The target is the PasA protein.

Target sequence: MTPRGRTNQLLYQAELLLDVDPGDDEHAEARRMAAEEGALALVELALESLLREVTEHAHLERHDWRELLGAEVAGIAELQRLRELALRDDSWLAWLLPRLAALHEPDGVARRMPATAPGMIAVGSAAALAEELRDCLAQAKSEIASLRETSAEW

Starting minibinder sequence: GIYFLIINTPEKEMRKPQTQRLQDGSEARAKLTRDSAGNLLLIALVTDEKGEAMLLIVKLELVEDTDEYRIYKGEEPYRDGMLYITATLYKNQ

The predicted pose of the binder on its target:
Amino acid sequence: MTPRGRTNQLLYQAELLLDVDPGDDEHAEARRMAAEEGALALVELALESLLREVTEHAHLERHDWRELLGAEVAGIAELQRLRELALRDDSWLAWLLPRLAALHEPDGVARRMPATAPGMIAVGSAAALAEELRDCLAQAKSEIASLRETSAEW
Amino acid sequence: GIYFLIINTPEKEMRKPQTQRLQDGSEARAKLTRDSAGNLLLIALVTDEKGEAMLLIVKLELVEDTDEYRIYKGEEPYRDGMLYITATLYKNQ
């Protein structure tokens, strides 16, 4: 399977997982959290597949996003574009990378906010991860399509 | 080596990138954001003089909380040493 085909497959699998009904019994929340973390793991694999796709001509041995986005890999314009995207205030990648980092922490991605003391406004109320991840997937697919068009043969 | 990154910003503008020069001549474009757990994070794009870039994502810890500001600090391995980050978020600006 091509790197492009693999990236598309993984993104689709993440979407399918987010669409699974968690049910309404005492295990529904656990199933929802499992789908959310599982989908995020699939998105991490998709990001690494995208990195393999855009670095195919550089003959890299590994495509770990922490290494490629955090490393000084010279002369790869697509990596620089992804690093710039990660810095943008409202980009899907800027939202995603902190959650991927949290996925590998002992507490996982869904860390609870500290309890709000009386008279204080909660800082950063958590939205449902699934909804945010669906928005991220939609934006990622749009940006990946754009990235593929600009890297097409001309 | 020892490197410093200092961000002073009104809290409502913390997501706007700021640019400064590090001690090795690199340009750091950095902003603050929060993850889903509410942790304050630094996202910084560091570009050296040859155009080689790296992305840093560093969790910052609250170290001071006053009526006027909050101060956060963090550290991250950077090149042959450490990058020390101080972020001051002003509450009333």

Every structure and every effect on binding described here comes from computation rather than experiment.

## Design 1: I43V

How does the binder with I43V compare with the starting design in affinity for the target? It is predicted to fall short.

On the binder's strand 4, I43 only grazes target residues A86, L87 and A94. Valine is one carbon smaller, and with it the binder cannot be placed reliably. Even this light hydrophobic contact may be worth having, and I43 stays.

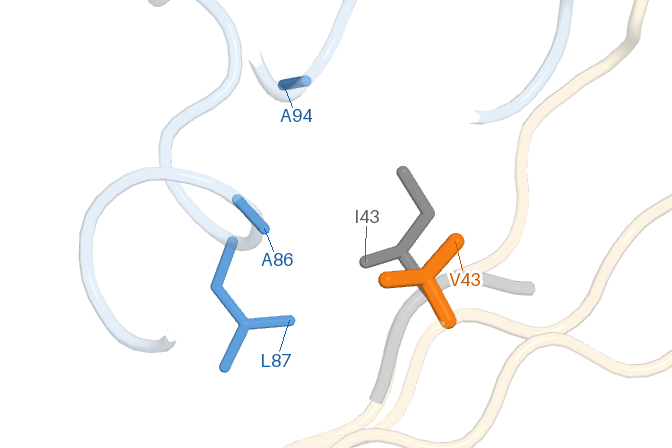
I43V beside target residues A86, L87 and A94, with the old side chain gray, the new one orange and the target's residues blue. The close-ups each come from a single predicted structure, whose polar contacts are dashed; the text counts only contacts that most of the models share.

## Design 2: I57L

For binding to the target, is I57L an upgrade or a downgrade? A large upgrade, by prediction.

On strand 5, the binder's I57 rests against the target's W65 and L97. Leucine keeps both contacts and also reaches target P98. The two side chains are equal in size but branch at different points, so the gain probably comes from a better fit to this hydrophobic patch. I57L is carried forward.

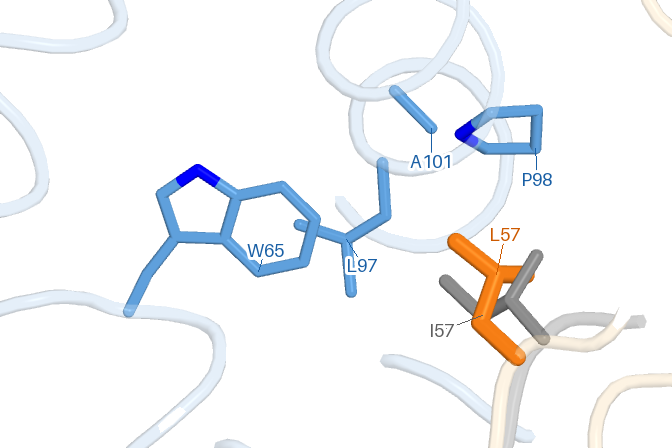
I57L with target residues W65, L97, P98 and A101.

## Design 3: L45Q

Is binding impaired by L45Q? Yes, predicted binding is severely impaired.

The binder's L45, on strand 4, lies against the target's R83 and E84. Although charged at their tips, these residues have hydrocarbon stems that leucine can cover. Polar glutamine is probably less suited to that job, though this design yields no dependable bound structure to inspect. L45 stays.

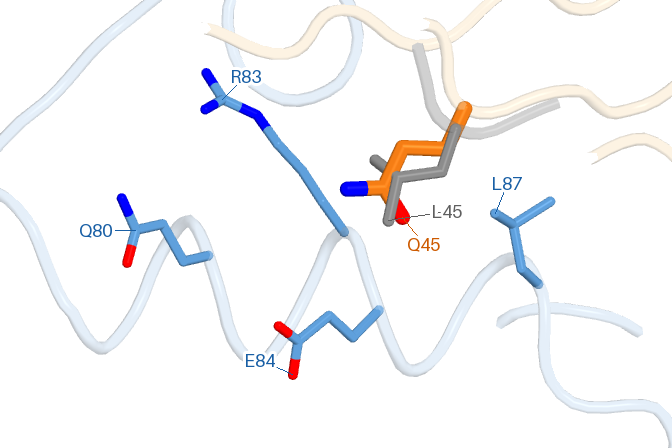
L45Q with target residues Q80, R83, E84 and L87.

## Design 4: D48N

How does D48N compare with the best design so far? It comes out ahead in predicted affinity.

D48, on the binder's strand 4, puts a negative charge close to the target's negative E72. Asparagine has nearly the same shape without the charge, and it forms a hydrogen bond to E72. Trading repulsion for attraction is the likely benefit. Elsewhere, binder P17 comes into contact with target L87. D48N is carried forward.

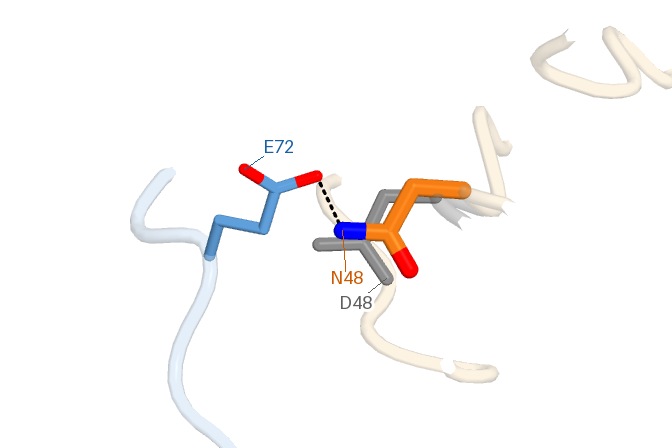
D48N with target residue E72.

## Design 5: R15Q and L55V

Are R15Q and L55V together an upgrade or a downgrade? A steep downgrade in computed binding.

The binder's loop residue R15 only brushes target D89. Its L55, on strand 5, nestles against the target's L69, R83 and A86 and makes a backbone-to-backbone hydrogen bond with L69. After the changes, the binder's placement is uncertain. Shortening the well-connected L55 seems the likelier cause, but neither change is tested alone. Both are dropped.

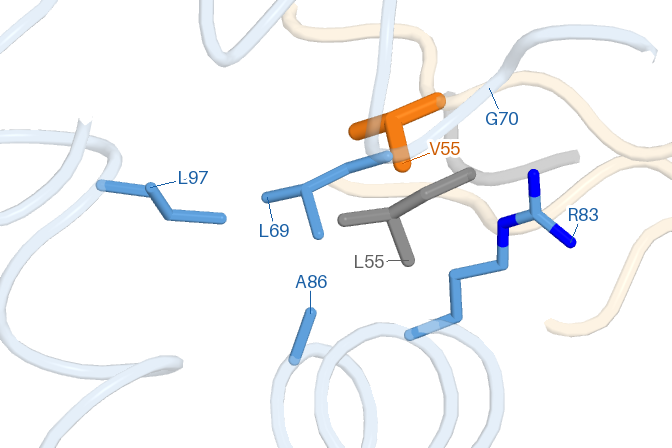
L55V with target residues L69, G70, R83, A86 and L97.

## Design 6: R29Y

Does R29Y impair binding? Yes, the predicted loss is large.

From strand 3, the binder's R29 forms a salt bridge with target E84 and leans on target L87. Tyrosine could offer a surface to L87, but it has no positive charge for E84. Losing that pairing is a plausible cause, although no trustworthy arrangement of the complex emerges to confirm it. R29 stays.

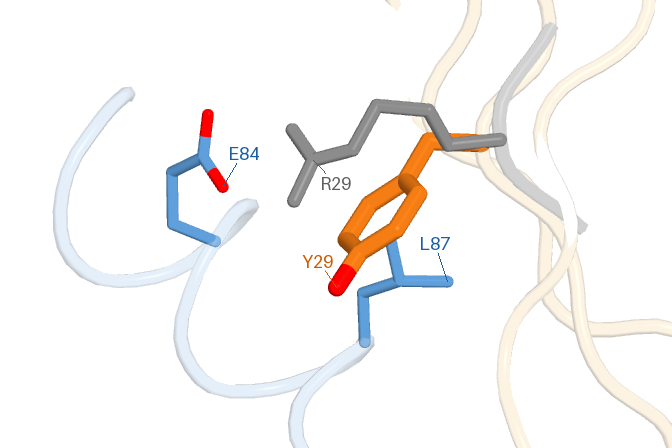
R29Y laid onto the earlier design's pose, with target residues E84 and L87.

## Design 7: S36N and A53S

How does the design with S36N and A53S measure up to the best so far? It is predicted to bind better.

In a binder loop, S36 hydrogen-bonds to target R99, while the longer asparagine bonds to both R99 and E132. On strand 5, binder A53 skims several target residues, and serine adds a hydroxyl that bonds to one of them, Q80.

The new bonds appear to outweigh two losses: binder D35's contact with target P98, and binder N48's hydrogen bond to target E72. The credit cannot be split between the changes, and both are carried forward.

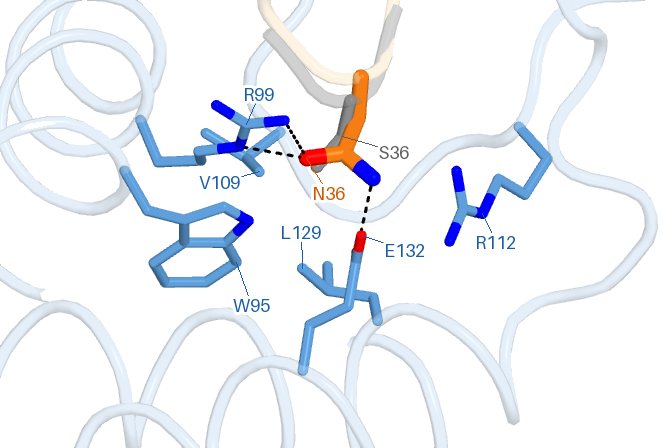
S36N with nearby target residues, including W95, R99, L129 and E132.

## Design 8: S53H and L57W

For binding, is the pairing of S53H and L57W a step up or down? A long step down, in the prediction.

Both changes add bulk to the binder's strand 5. H53 touches target Q80 but loses serine's hydrogen bond, and W57 keeps the target's L97 and P98 but loses W65. Binder N48 regains its bond to target E72, while binder R34, N36 and L55 lose links to target R99, E132 and A86, respectively. These scattered losses suggest that one or both larger rings shift the binder. Neither is kept.

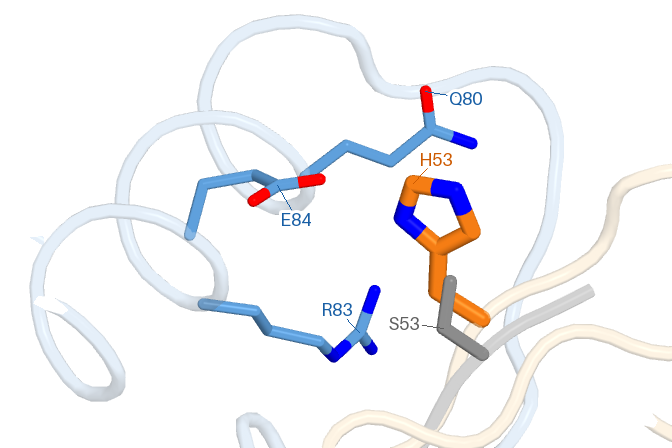
S53H with target residues Q80, R83 and E84.

## Design 9: R29W

Is binding weakened by R29W? Yes, it is computed to be far weaker.

Tryptophan cannot replace the salt bridge from binder R29 to target E84, and again the binder has no reliable position on the target. Two aromatic replacements now fare alike, which suggests that a broad ring near target L87 is no substitute for arginine's charge and flexible reach. R29 stays.

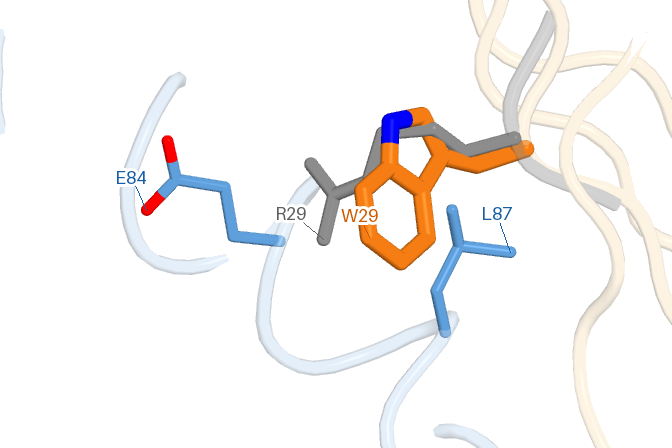
R29W with target residues E84 and L87.

## Design 10: E75S and A87V

How do E75S and A87V compare with the best design so far? They closely match it in predicted affinity.

These binder positions lie on strands 7 and 8, and neither has a lasting contact with the target before or after, which fits the small effect. A salt bridge appears between binder K31 and target D89 without a clear overall benefit. Neither change is kept.

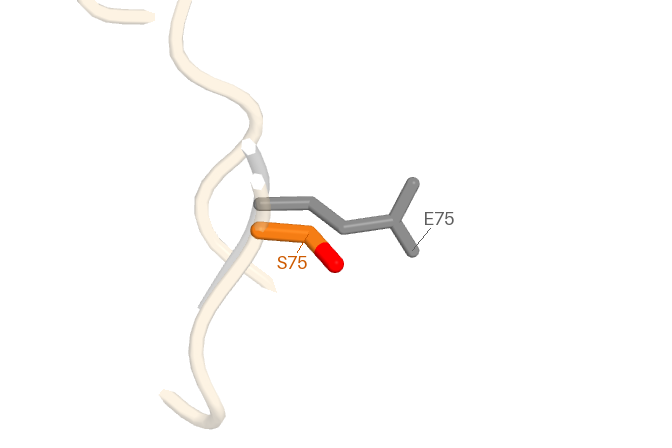
E75S, with no target residue close enough to be drawn.

## Design 11: L41W

Is L41W an upgrade or a downgrade for binding? A predicted upgrade.

On strand 4, the binder's L41 contacts target P98. Tryptophan keeps that contact and spreads along the same helix to A101 and A102. Their small side chains probably leave an open hydrophobic surface that a broad ring can cover. Binder N36 also gains contact with target L129. L41W is carried forward.

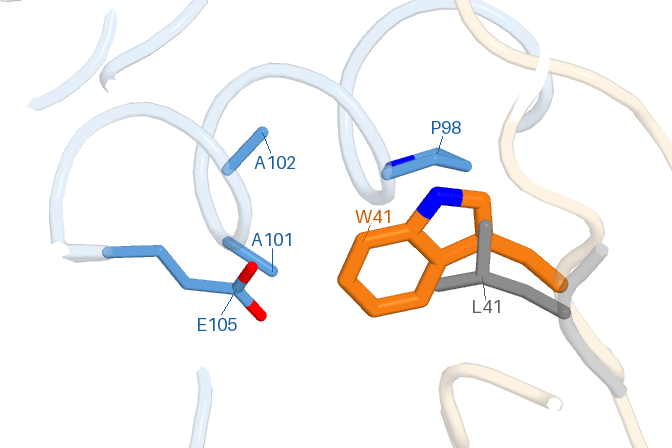
L41W with target residues P98, A101, A102 and E105.

## Design 12: K31R and M54R

Is binding impaired by K31R and M54R? No, it is predicted to be preserved.

On strand 3, binder K31 hydrogen-bonds to the target backbone at L87 and R88. Arginine bonds at A86 and L87 instead, still resting on L87 and now meeting D89. On strand 5, binder R54 keeps methionine's contact with target E72, adds G70 and A71, and bonds to G70's backbone. Binder P17 loses target L87. The new contacts seem worth about as much as the old, and neither change is kept.

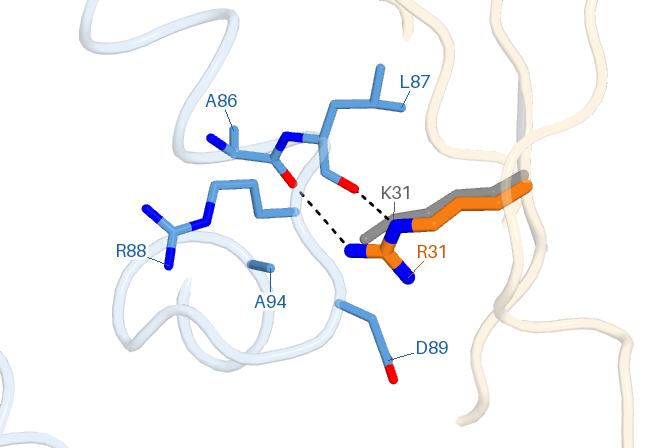
K31R with target residues A86, L87, R88, D89 and A94.

## Design 13: N36W

How does N36W fare against the best design so far? Its predicted affinity falls short.

The binder's loop residue N36 hydrogen-bonds to target R99 and E132 and touches L129. Tryptophan contacts the target's W95, R99, V109, L129 and L133, bonds to E132 and adds a backbone bond with M113. However, the hydrogen bond to R99 disappears, and binder W41 loses target A102 even as binder I43 gains A94. Those losses may matter more than the extra surface covered. N36 stays.

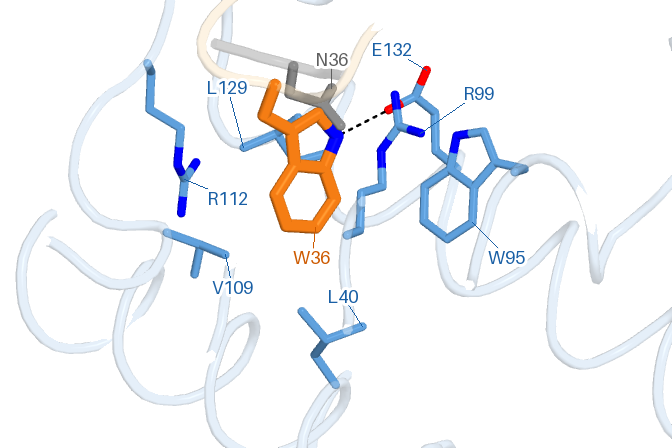
N36W with nearby target residues, including W95, R99, V109, L129 and E132.

## Design 14: R15K and A37I

Do R15K and A37I make an upgrade or a downgrade? Neither; the prediction is a sideways move.

Both sit in binder loops. R15 has a salt bridge with target D89 in the best design so far, whereas lysine hardly reaches it. Binder A37 touches target R111 and makes a backbone hydrogen bond to it; isoleucine keeps the touch, loses the bond and adds target D107. Binder T33 also meets target P98. Added packing may offset the lost polar contacts. Neither change is kept.

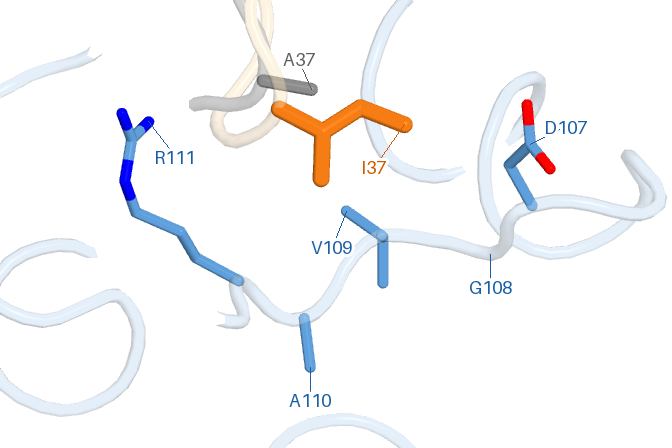
A37I with the target stretch from D107 to R111.

## Design 15: M54R

Does M54R alone impair binding? No, modelled binding holds about steady.

Like methionine, arginine at binder position 54 lies against target E72. It adds contact with G70 and a hydrogen bond to that residue's backbone, while binder I43 gains target A94. The contacts do not explain why these additions bring no benefit. Together with design 12, this suggests that K31R is also roughly neutral. M54 stays.

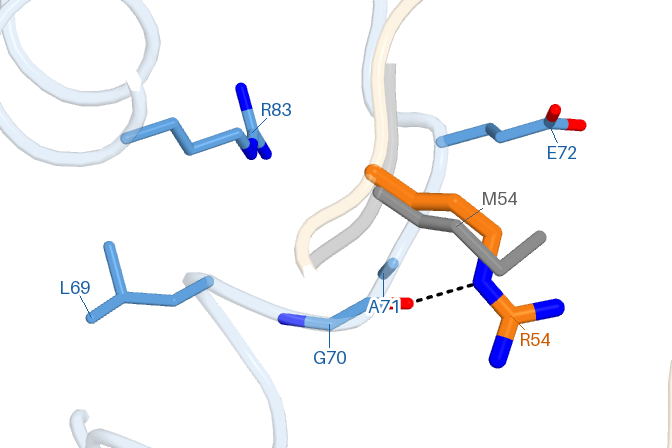
M54R with target residues L69, G70, A71, E72 and R83.

## Design 16: L45Y

Where does L45Y stand relative to the best design so far? It trails in predicted affinity.

Binder L45 covers target R83 and E84. Tyrosine keeps R83, bonds to its backbone and reaches G70 and L87, but gives up E84. Binder S53 also switches its hydrogen bond from target Q80 to R83. With glutamine disfavored too, this site seems to suit a moderately sized, wholly nonpolar side chain. L45 stays.

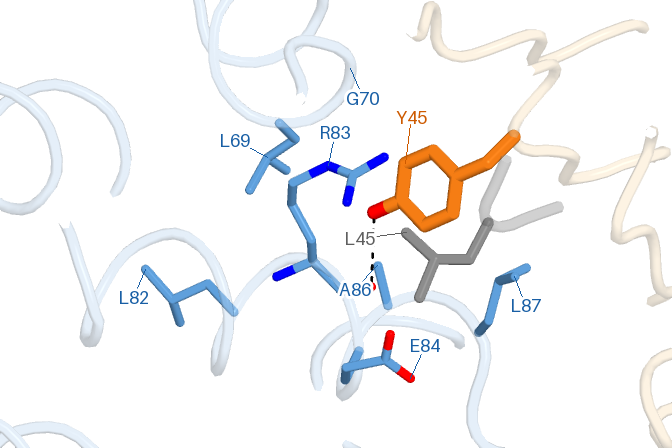
L45Y with nearby target residues, including G70, R83, E84 and L87.

## Design 17: A37W and M54Y

Are A37W and M54Y a step up or down for binding? Neither, as computed; they come out about level.

At binder position 37, tryptophan trades alanine's contact and backbone bond with target R111 for contacts with R99, A102, V109, M113 and L129. Binder Y54 rests on target G70 and A71 instead of E72. Binder S53 gains a backbone bond to target R83, but binder P17 loses target L87, and binder R79 loses its salt bridge to target E72. Gains and losses apparently cancel, and neither change is kept.

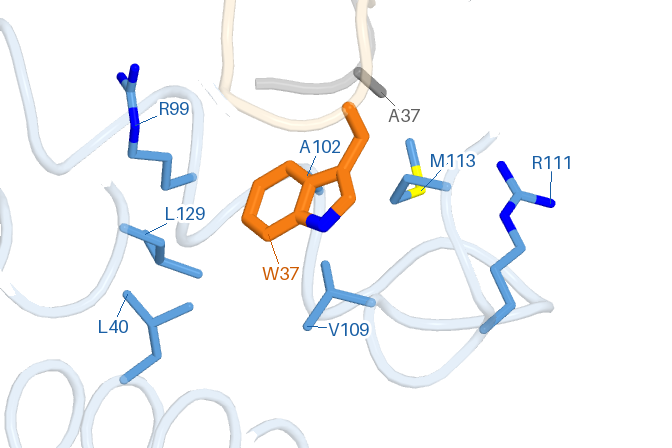
A37W with nearby target residues, including R99, A102, V109, R111, M113 and L129.

## Design 18: N48D and E52R

Is binding impaired by N48D and E52R? No, it is expected to stay about the same.

N48D replaces the binder's hydrogen bond to target E72, present again in the best design so far, with a nearby like charge. On strand 5, binder E52 touches target A74 and also sits close to E72; arginine removes that repulsion and contacts E72 instead. One charge conflict may simply replace another. Binder I43 gains target A94, while binder N36 and W41 lose target L129 and A102, respectively. Neither change is kept.

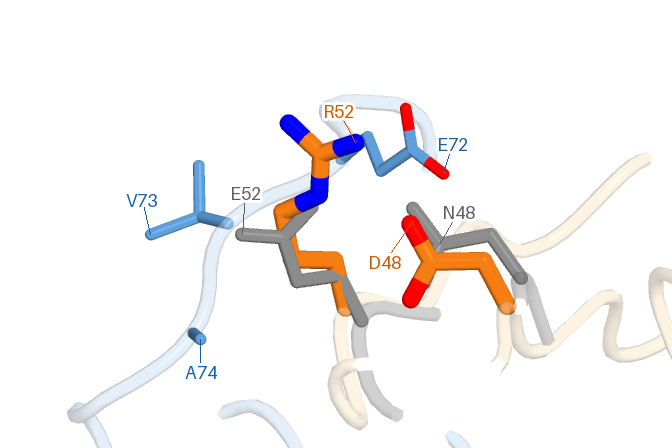
E52R and N48D with target residues E72, V73 and A74.

## What PasA wants from a binder

The best design overall is design 11, which carries S36N, L41W, D48N, A53S and I57L. It is predicted to bind far better than the starting design, and its interface is modelled with confidence.

Final sequence: GIYFLIINTPEKEMRKPQTQRLQDGSEARAKLTRDNAGNLWLIALVTNEKGESMLLLVKLELVEDTDEYRIYKGEEPYRDGMLYITATLYKNQ

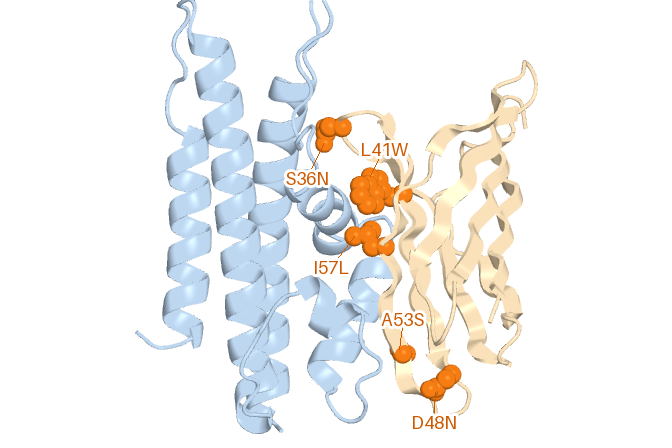
The whole final complex, with the target pale blue, the binder pale orange and the side chains that differ from the start shown as orange spheres.

The predictions favor a closely fitted hydrophobic center on the binder's strands 4 and 5. Leucine at 57, against the target's W65, L97 and P98, gives the largest gain. Tryptophan suits position 41, over target P98, A101 and A102. Isoleucine is preferred at 43 and leucine at 45. Leucine is probably preferred at 55 too, where the binder's backbone pairs with target L69.

Around that center, they favor matched polar groups: arginine at binder position 29 for target E84, and neutral asparagine at 48 beside target E72. Binder N36 and S53 are favored as a pair, with N36 bonding to target R99 and E132, and S53 to target Q80. Binder positions 15, 31, 37 and 54 accept some substitutions, mostly tested in pairs, without clear gain.

The predictions argue against aromatic rings at binder position 29, valine at 43, glutamine or tyrosine at 45, tryptophan at 36, enlarging 53 and 57 together, and adding uncompensated negative charge near target E72. Extra bulk appears to help where it extends a fit while leaving the existing hydrogen bonds and salt bridges in place.